Engineer: The target is acyl-CoA thioesterase from Bdellovibrio sp.: MSEVYKSKMTVLFHQADPAGIMFFAHVFTLAHNAYEGFIQACGFDWKDWFAEPKFLVPIRHSEADYLRPFRAGESYEIEARVTEISSTSFKIHYDFLNGPHKHAVVQMVHTCIDPKTFQKSNLPEEVKLGLKTFYHQSEKLP

The starting minibinder is: MLEVVLAINGDRVYAAVSLYDGDEVYRKVVKAVRRGDLITVEASLPYRGEPRDRRFRIEVKTKRDGELRFLFPVQN

A model of the two together, with the target as the first chain:
Amino acid sequence: MSEVYKSKMTVLFHQADPAGIMFFAHVFTLAHNAYEGFIQACGFDWKDWFAEPKFLVPIRHSEADYLRPFRAGESYEIEARVTEISSTSFKIHYDFLNGPHKHAVVQMVHTCIDPKTFQKSNLPEEVKLGLKTFYHQSEKLP
Amino acid sequence: MLEVVLAINGDRVYAAVSLYDGDEVYRKVVKAVRRGDLITVEASLPYRGEPRDRRFRIEVKTKRDGELRFLFPVQN
Repeated sequence: MSEVYKSKMTVLFHQADPAGIMFFAHVFTLAHNAYEGFIQACGFDWKDWFAEPKFLVPIRHSEADYLRPFRAGESYEIEARVTEISSTSFKIHYDFLNGPHKHAVVQMVHTCIDPKTFQKSNLPEEVKLGLKTFYHQSEKLP
Repeated sequence: MLEVVLAINGDRVYAAVSLYDGDEVYRKVVKAVRRGDLITVEASLPYRGEPRDRRFRIEVKTKRDGELRFLFPVQN
């Protein structure tokens, strides 16, 4: 049974321009903040994933579609879904929502590397098991 | 409710343990121990309103490999 990871965030004053509109690049840091909660929701400890990793899953590719402006002081829900899992990589799709309105879409591709050799390696079996809880068949996006 | 999803590959067994507590879900991925037909899963998970994680020990007998899913009631 596939789940959707959900988190909430509020656009802060310092993240916006003088008109109160969030600077576009923050969408990636906000997605990554959700990602940190997401891996814990998958069943992994933050320290094992980021601080003292036995494997590394750096971002190889990121992209964003900007559909509606984000405004300082307003809150948004981030929905995260895993849309691809391969032998070495996984892709997470993030929807930024305010009620029925989608404000942005972010996609991040992570590739597993061995921290000792820095060579691409297979995703550990336990990582794929944890990600599968949130796996959804990919929907094609423009 | 406690959900245990096993990924069994011979002697290598991993478990995704999910504790559903009202609107909250707590999850851990752990390595399980297989001895003969017996698979033992141990996980400590946060439980709302308690100062310490609640420990769960699940035992399942199977000769099968692959993915297996189990649901267990949790008594308060």

Analyst: All structures and binding changes here are computed predictions, not measurements.

Engineer: Do the binder edits Ala7 to Lys, Ala16 to Leu and Arg54 to Phe leave affinity intact?

Analyst: No, predicted affinity drops sharply. Both alanines sat against target Leu129, while Arg54 had no steady contact. The design finds no reliable placement. Longer side chains may crowd Leu129, but no single edit can be blamed.

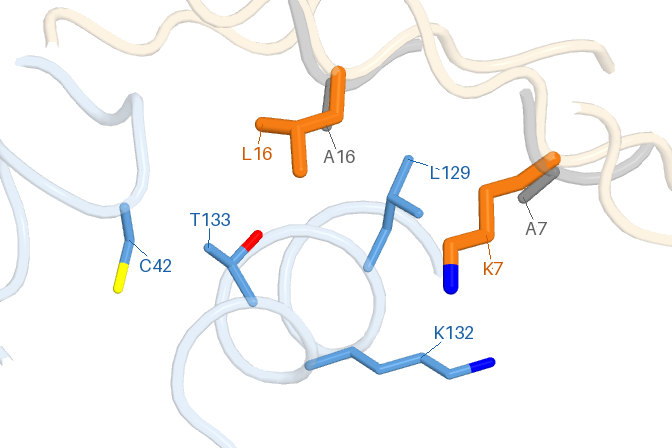
Binder Ala7 to Lys and Ala16 to Leu, overlaid on the earlier pose near target Leu129, with old side chains gray, new ones orange and target residues blue. Here and below, any dashes link polar atoms that lie close in one sampled model; the text goes by what most predictions agree on, which may be fewer bonds.

Engineer: Judge Arg12 to Asn, Tyr14 to Lys and Ala16 to Leu: does binding drop?

Analyst: Yes, predicted binding falls steeply, and docking becomes uncertain. Arg12 formed a salt bridge with target Glu125, and Tyr14 lay against Glu125 and Glu126. Losing that charge pair and ring could hurt, as could leucine's bulk.

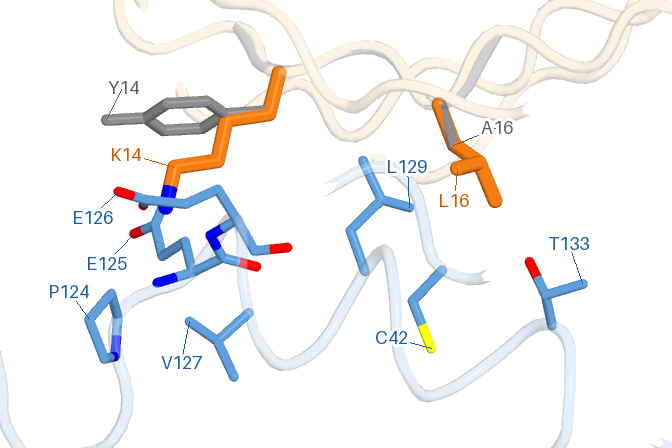
Tyr14 to Lys and Ala16 to Leu, overlaid near target Glu125, Glu126 and Leu129.

Engineer: Give me a call on Lys28 to His: keep, cut or indifferent?

Analyst: Cut; modelled binding is far worse, without a dependable pose. Lys28, on the third strand, paired with target Asp45. Histidine is shorter and mostly neutral, so it probably cannot sustain that salt bridge.

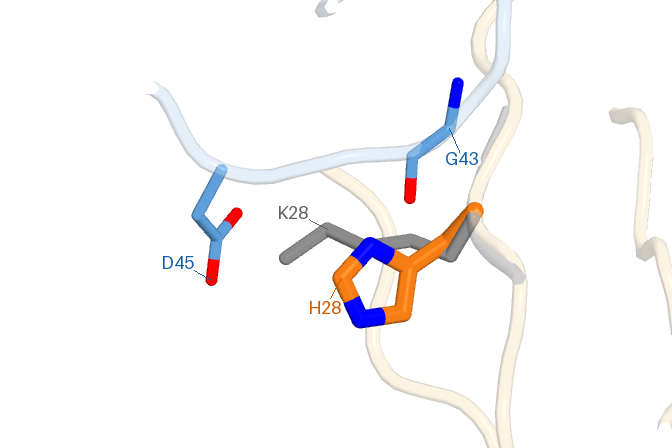
Lys28 to His, overlaid near target Gly43 and Asp45.

Engineer: True or false: with Tyr20 to Leu, the binder no longer binds as well as the reference, our best design so far.

Analyst: True, it is predicted to bind less well. Tyr20, on the second strand, hydrogen-bonded to target Glu3. Leucine lacks both hydroxyl and ring, and the design's position becomes unclear.

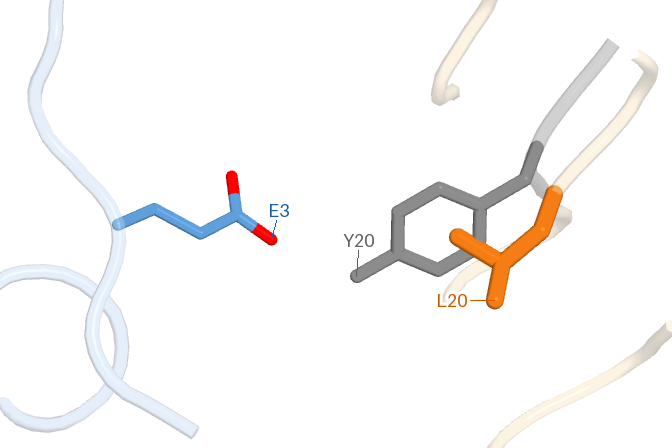
Tyr20 to Leu beside target Glu3.

Engineer: How would binding shift with Tyr14 to Trp?

Analyst: It is predicted to strengthen, so this becomes the reference. Where tyrosine touched target Glu125 and Glu126, tryptophan rests on Glu126, and binder Val5 gains contact with Leu129. The broader ring may seat the strands better against this helix.

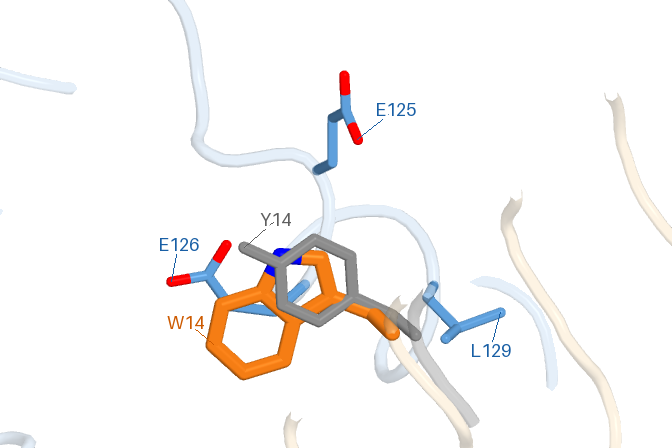
Tyr14 to Trp beside target Glu125, Glu126 and Leu129.

Engineer: Trp14 to Arg, Lys28 to His and Arg69 to Glu: keep or toss?

Analyst: Toss; predicted binding is much worse, with no clear docking. Trp14's ring no longer covers target Glu126, and a complementary charge may be a poor substitute. Lys28 only grazes Gly43 in this reference and Arg69 has no steady partner, though either edit could contribute.

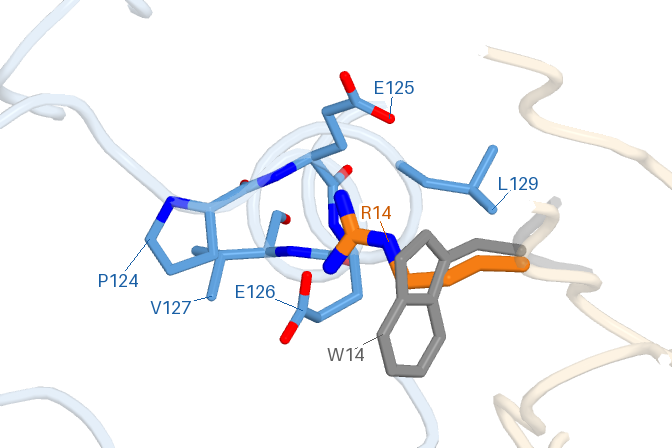
Trp14 to Arg, overlaid near target Glu125 and Glu126.

Engineer: Does Ala7 to Gly leave affinity intact?

Analyst: No, computed affinity falls a long way, and the placement is unreliable. Glycine removes the first-strand methyl group that touched target Leu129 and makes the backbone more flexible. Either could matter in this reference.

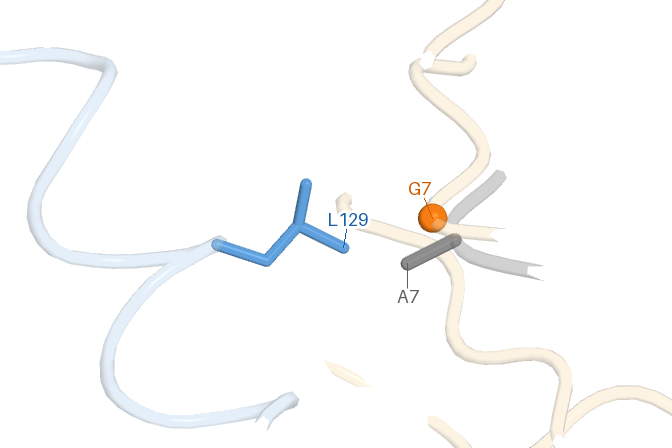
Ala7 to Gly beside target Leu129.

Engineer: Judge Ala7 to Glu with Ala15 to His: does binding drop?

Analyst: Yes, heavily in the prediction, which settles on no pose. Ala7 leaned on target Leu129, and Ala15 just brushed it. Glutamate plausibly suits neither that greasy side chain nor the acidic residues nearby, but the edits aren't separated.

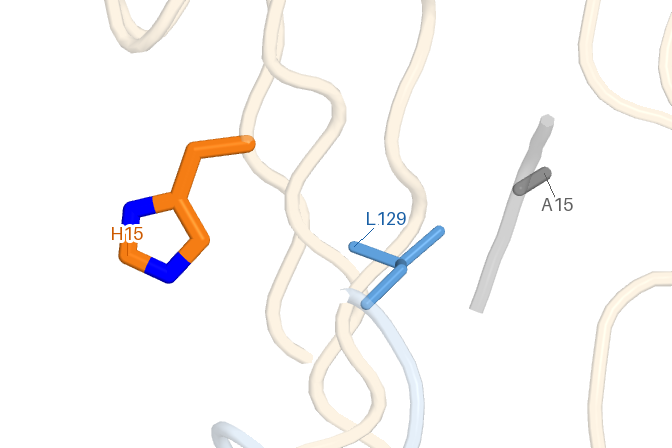
Ala15 to His, overlaid near target Leu129.

Engineer: Your call on Arg12 to Thr, Arg27 to Met and Arg69 to Val?

Analyst: Cut; expected binding worsens greatly, and docking is unresolved. Arg12 paired with target Glu125, while Arg27 paired with Glu3 and hydrogen-bonded to Ala41's backbone. Neutral replacements forfeit both salt bridges, a likely cause. Arg69 had no lasting contact.

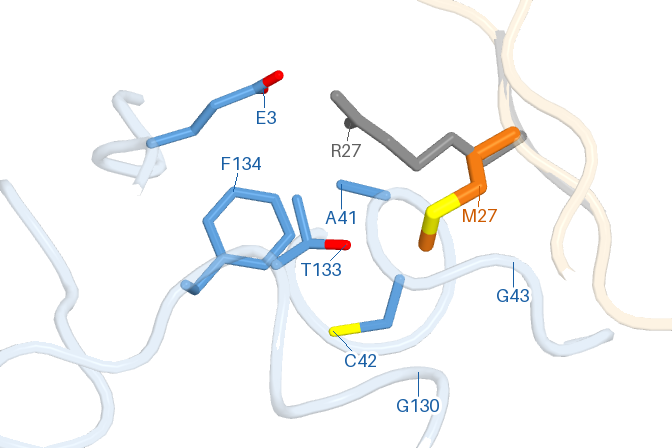
Arg27 to Met, overlaid near target Glu3 and Ala41.

Engineer: True or false: Ala7 to Ile, Ala16 to Val and Val29 to Trp leave it binding less well than the reference.

Analyst: True, it is predicted to bind far less well, with no trustworthy placement. The alanines met target Leu129. Val29 made a backbone hydrogen bond with Gly43 and nestled against Gly43, Phe44 and Glu126. Enlarging all three may overfill the interface.

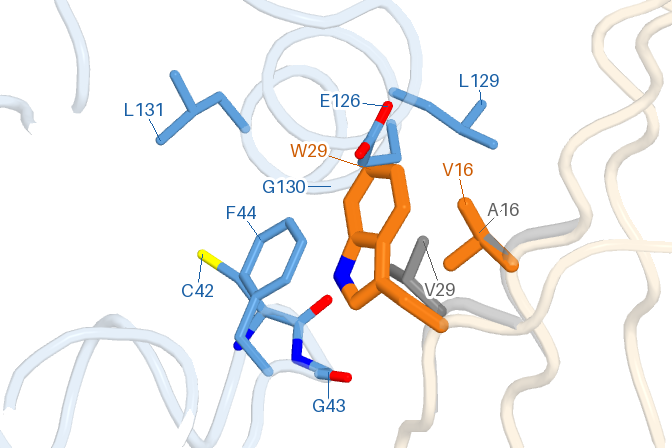
Val29 to Trp and Ala16 to Val, overlaid near target Gly43, Phe44 and Leu129.

Engineer: How would binding shift with Ala7 to Gly and Arg27 to Asp?

Analyst: It would likely weaken drastically; no convincing pose emerges. Aspartate puts a negative charge where Arg27 paired with target Glu3. However, Gly7 alone already costs this reference heavily, so aspartate's share is unknown.

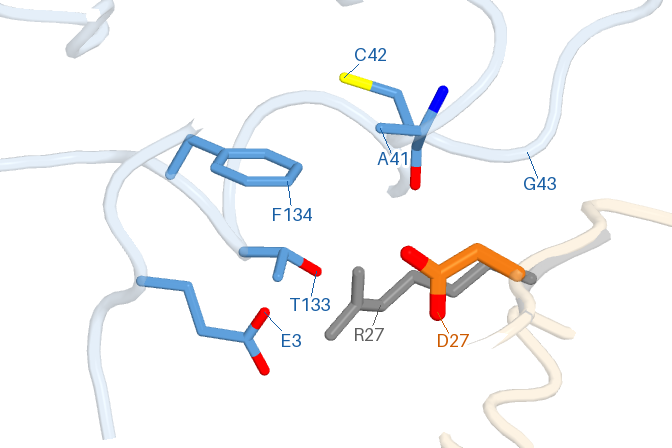
Arg27 to Asp, overlaid near target Glu3 and Ala41.

Engineer: Ala16 to Val, Leu19 to Val and Glu67 to Asp: keep or toss?

Analyst: Keep; predicted binding improves, and all three enter the reference. Val16 still meets target Leu129, Asp67 preserves the salt bridge to Lys132, and position 19 stays without steady contact. Binder Arg27 gains contact with Gly43, while Val5 leaves Leu129. Valine suits strands and may fit Leu129 more snugly, but the credit can't be divided.

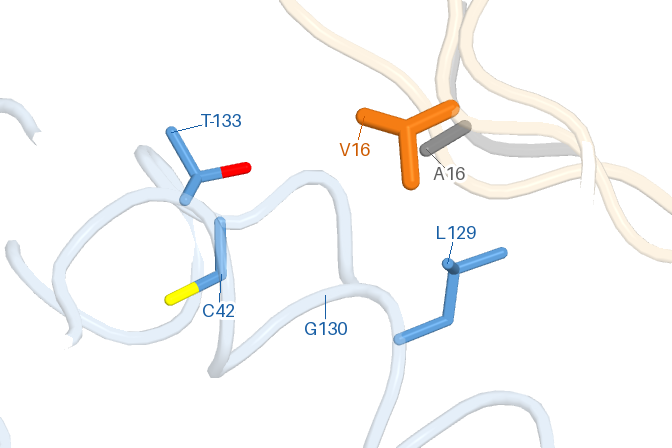
Ala16 to Val beside target Leu129 and Thr133.

Engineer: Do Asn9 to Arg, Arg12 to Met and Ala15 to Lys leave affinity intact?

Analyst: No, modelled affinity plunges, and the binding position is uncertain. Asn9 only skimmed target Glu125, as Ala15 did Leu129. Methionine cannot make Arg12's salt bridge to Glu125, and the added positive charges apparently don't compensate.

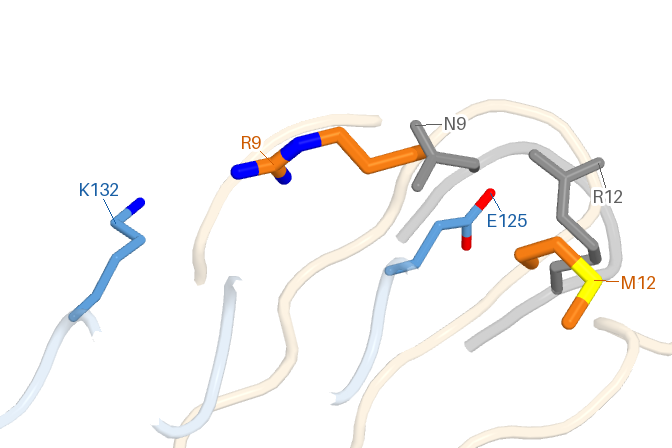
Asn9 to Arg and Arg12 to Met, overlaid near target Glu125 and Lys132.

Engineer: Judge Leu2 to Ile with Ala7 to Gly: does binding drop?

Analyst: No, predicted binding climbs, giving a new reference. Position 2 has no steady target contact either way, and Gly7 only grazes Leu129. The contacts don't explain the gain. Perhaps Val16 now covers Leu129 enough to spare the methyl group, or Ile2 steadies the strand.

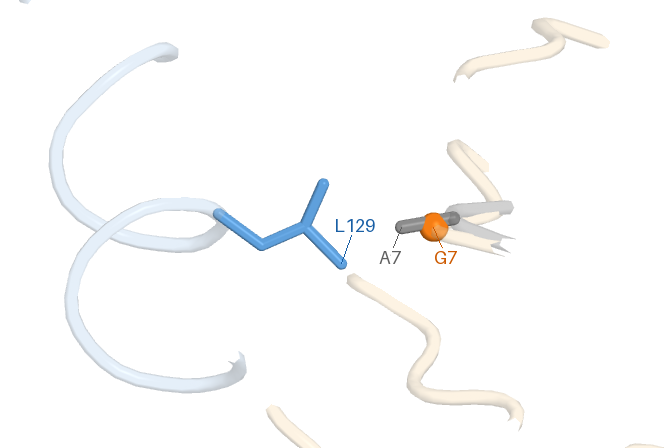
Ala7 to Gly beside target Leu129.

Engineer: Keep, cut or indifferent on Tyr20 to Phe?

Analyst: Indifferent; computed binding is about level, so Tyr20 stays. Phenylalanine loses the hydrogen bond and only brushes target Glu3. Since leucine hurt an earlier reference, the ring may matter more than the hydroxyl.

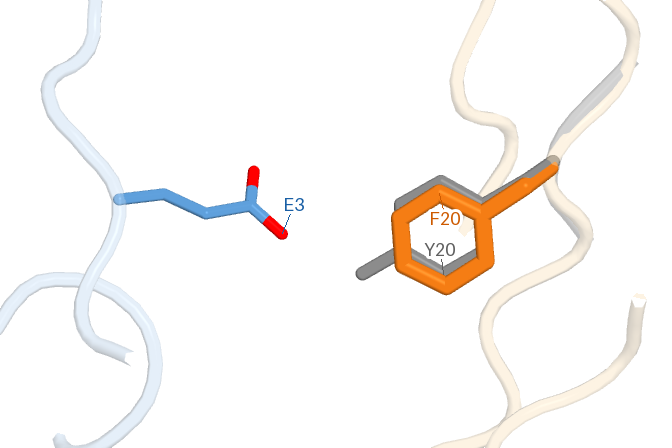
Tyr20 to Phe beside target Glu3.

Engineer: True or false: Val16 to Ala, Val29 to Ala and Asp67 to Ser leave it binding less well.

Analyst: True, predicted binding is far weaker, with no stable docking. The alanines offer less surface to target Leu129 and the Gly43–Phe44 loop, and serine gives up the salt bridge to Lys132. Any of these could contribute.

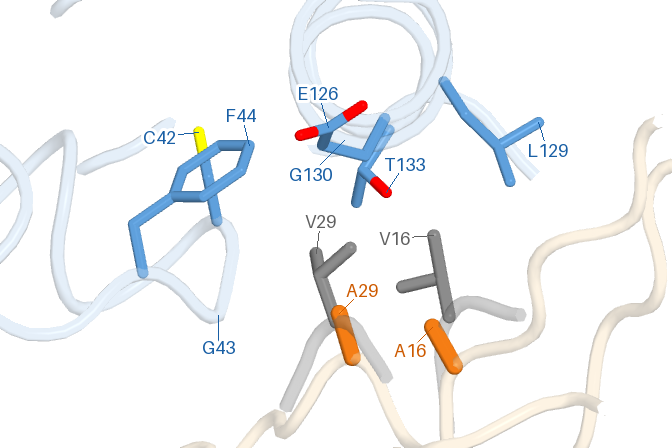
Val29 to Ala and Val16 to Ala, overlaid near target Gly43, Phe44 and Leu129.

Engineer: Which design is best overall?

Analyst: The one carrying Ile2, Gly7, Trp14, Val16, Val19 and Asp67, with a confidently modelled interface and far better predicted binding than the start: MIEVVLGINGDRVWAVVSVYDGDEVYRKVVKAVRRGDLITVEASLPYRGEPRDRRFRIEVKTKRDGDLRFLFPVQN

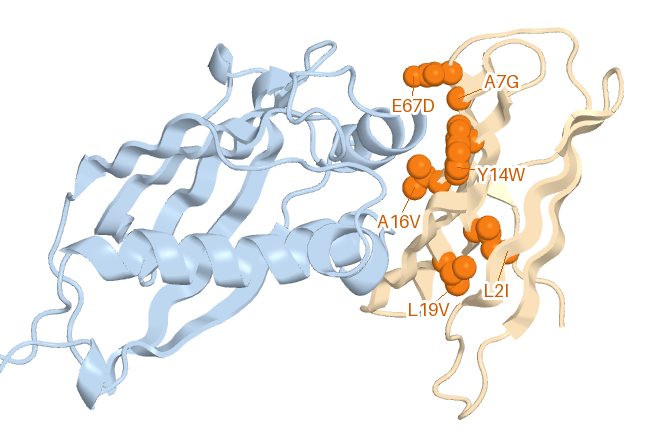
The final complex, with the target pale blue, the binder pale orange and changed side chains as orange spheres.

Engineer: What does this target want from a binder?

Analyst: Along the target's helix, the predictions favor binder Trp14 on Glu126 and a compact hydrophobic Val16 on Leu129, flanked by Asn9 and Arg12 at Glu125 and an acidic residue 67 at Lys132. At the target's loops, they favor an aromatic residue 20 and Arg27 near Glu3, with Val29 against Gly43 and Phe44, its backbone bonded to Gly43.

They disfavor Leu20, His28 and designs that remove the arginine salt bridges, enlarge position 7 or resize Val29, though those last lessons come from combined edits. Position 7 favors a small residue, with glycine tolerated only in the later sequence context.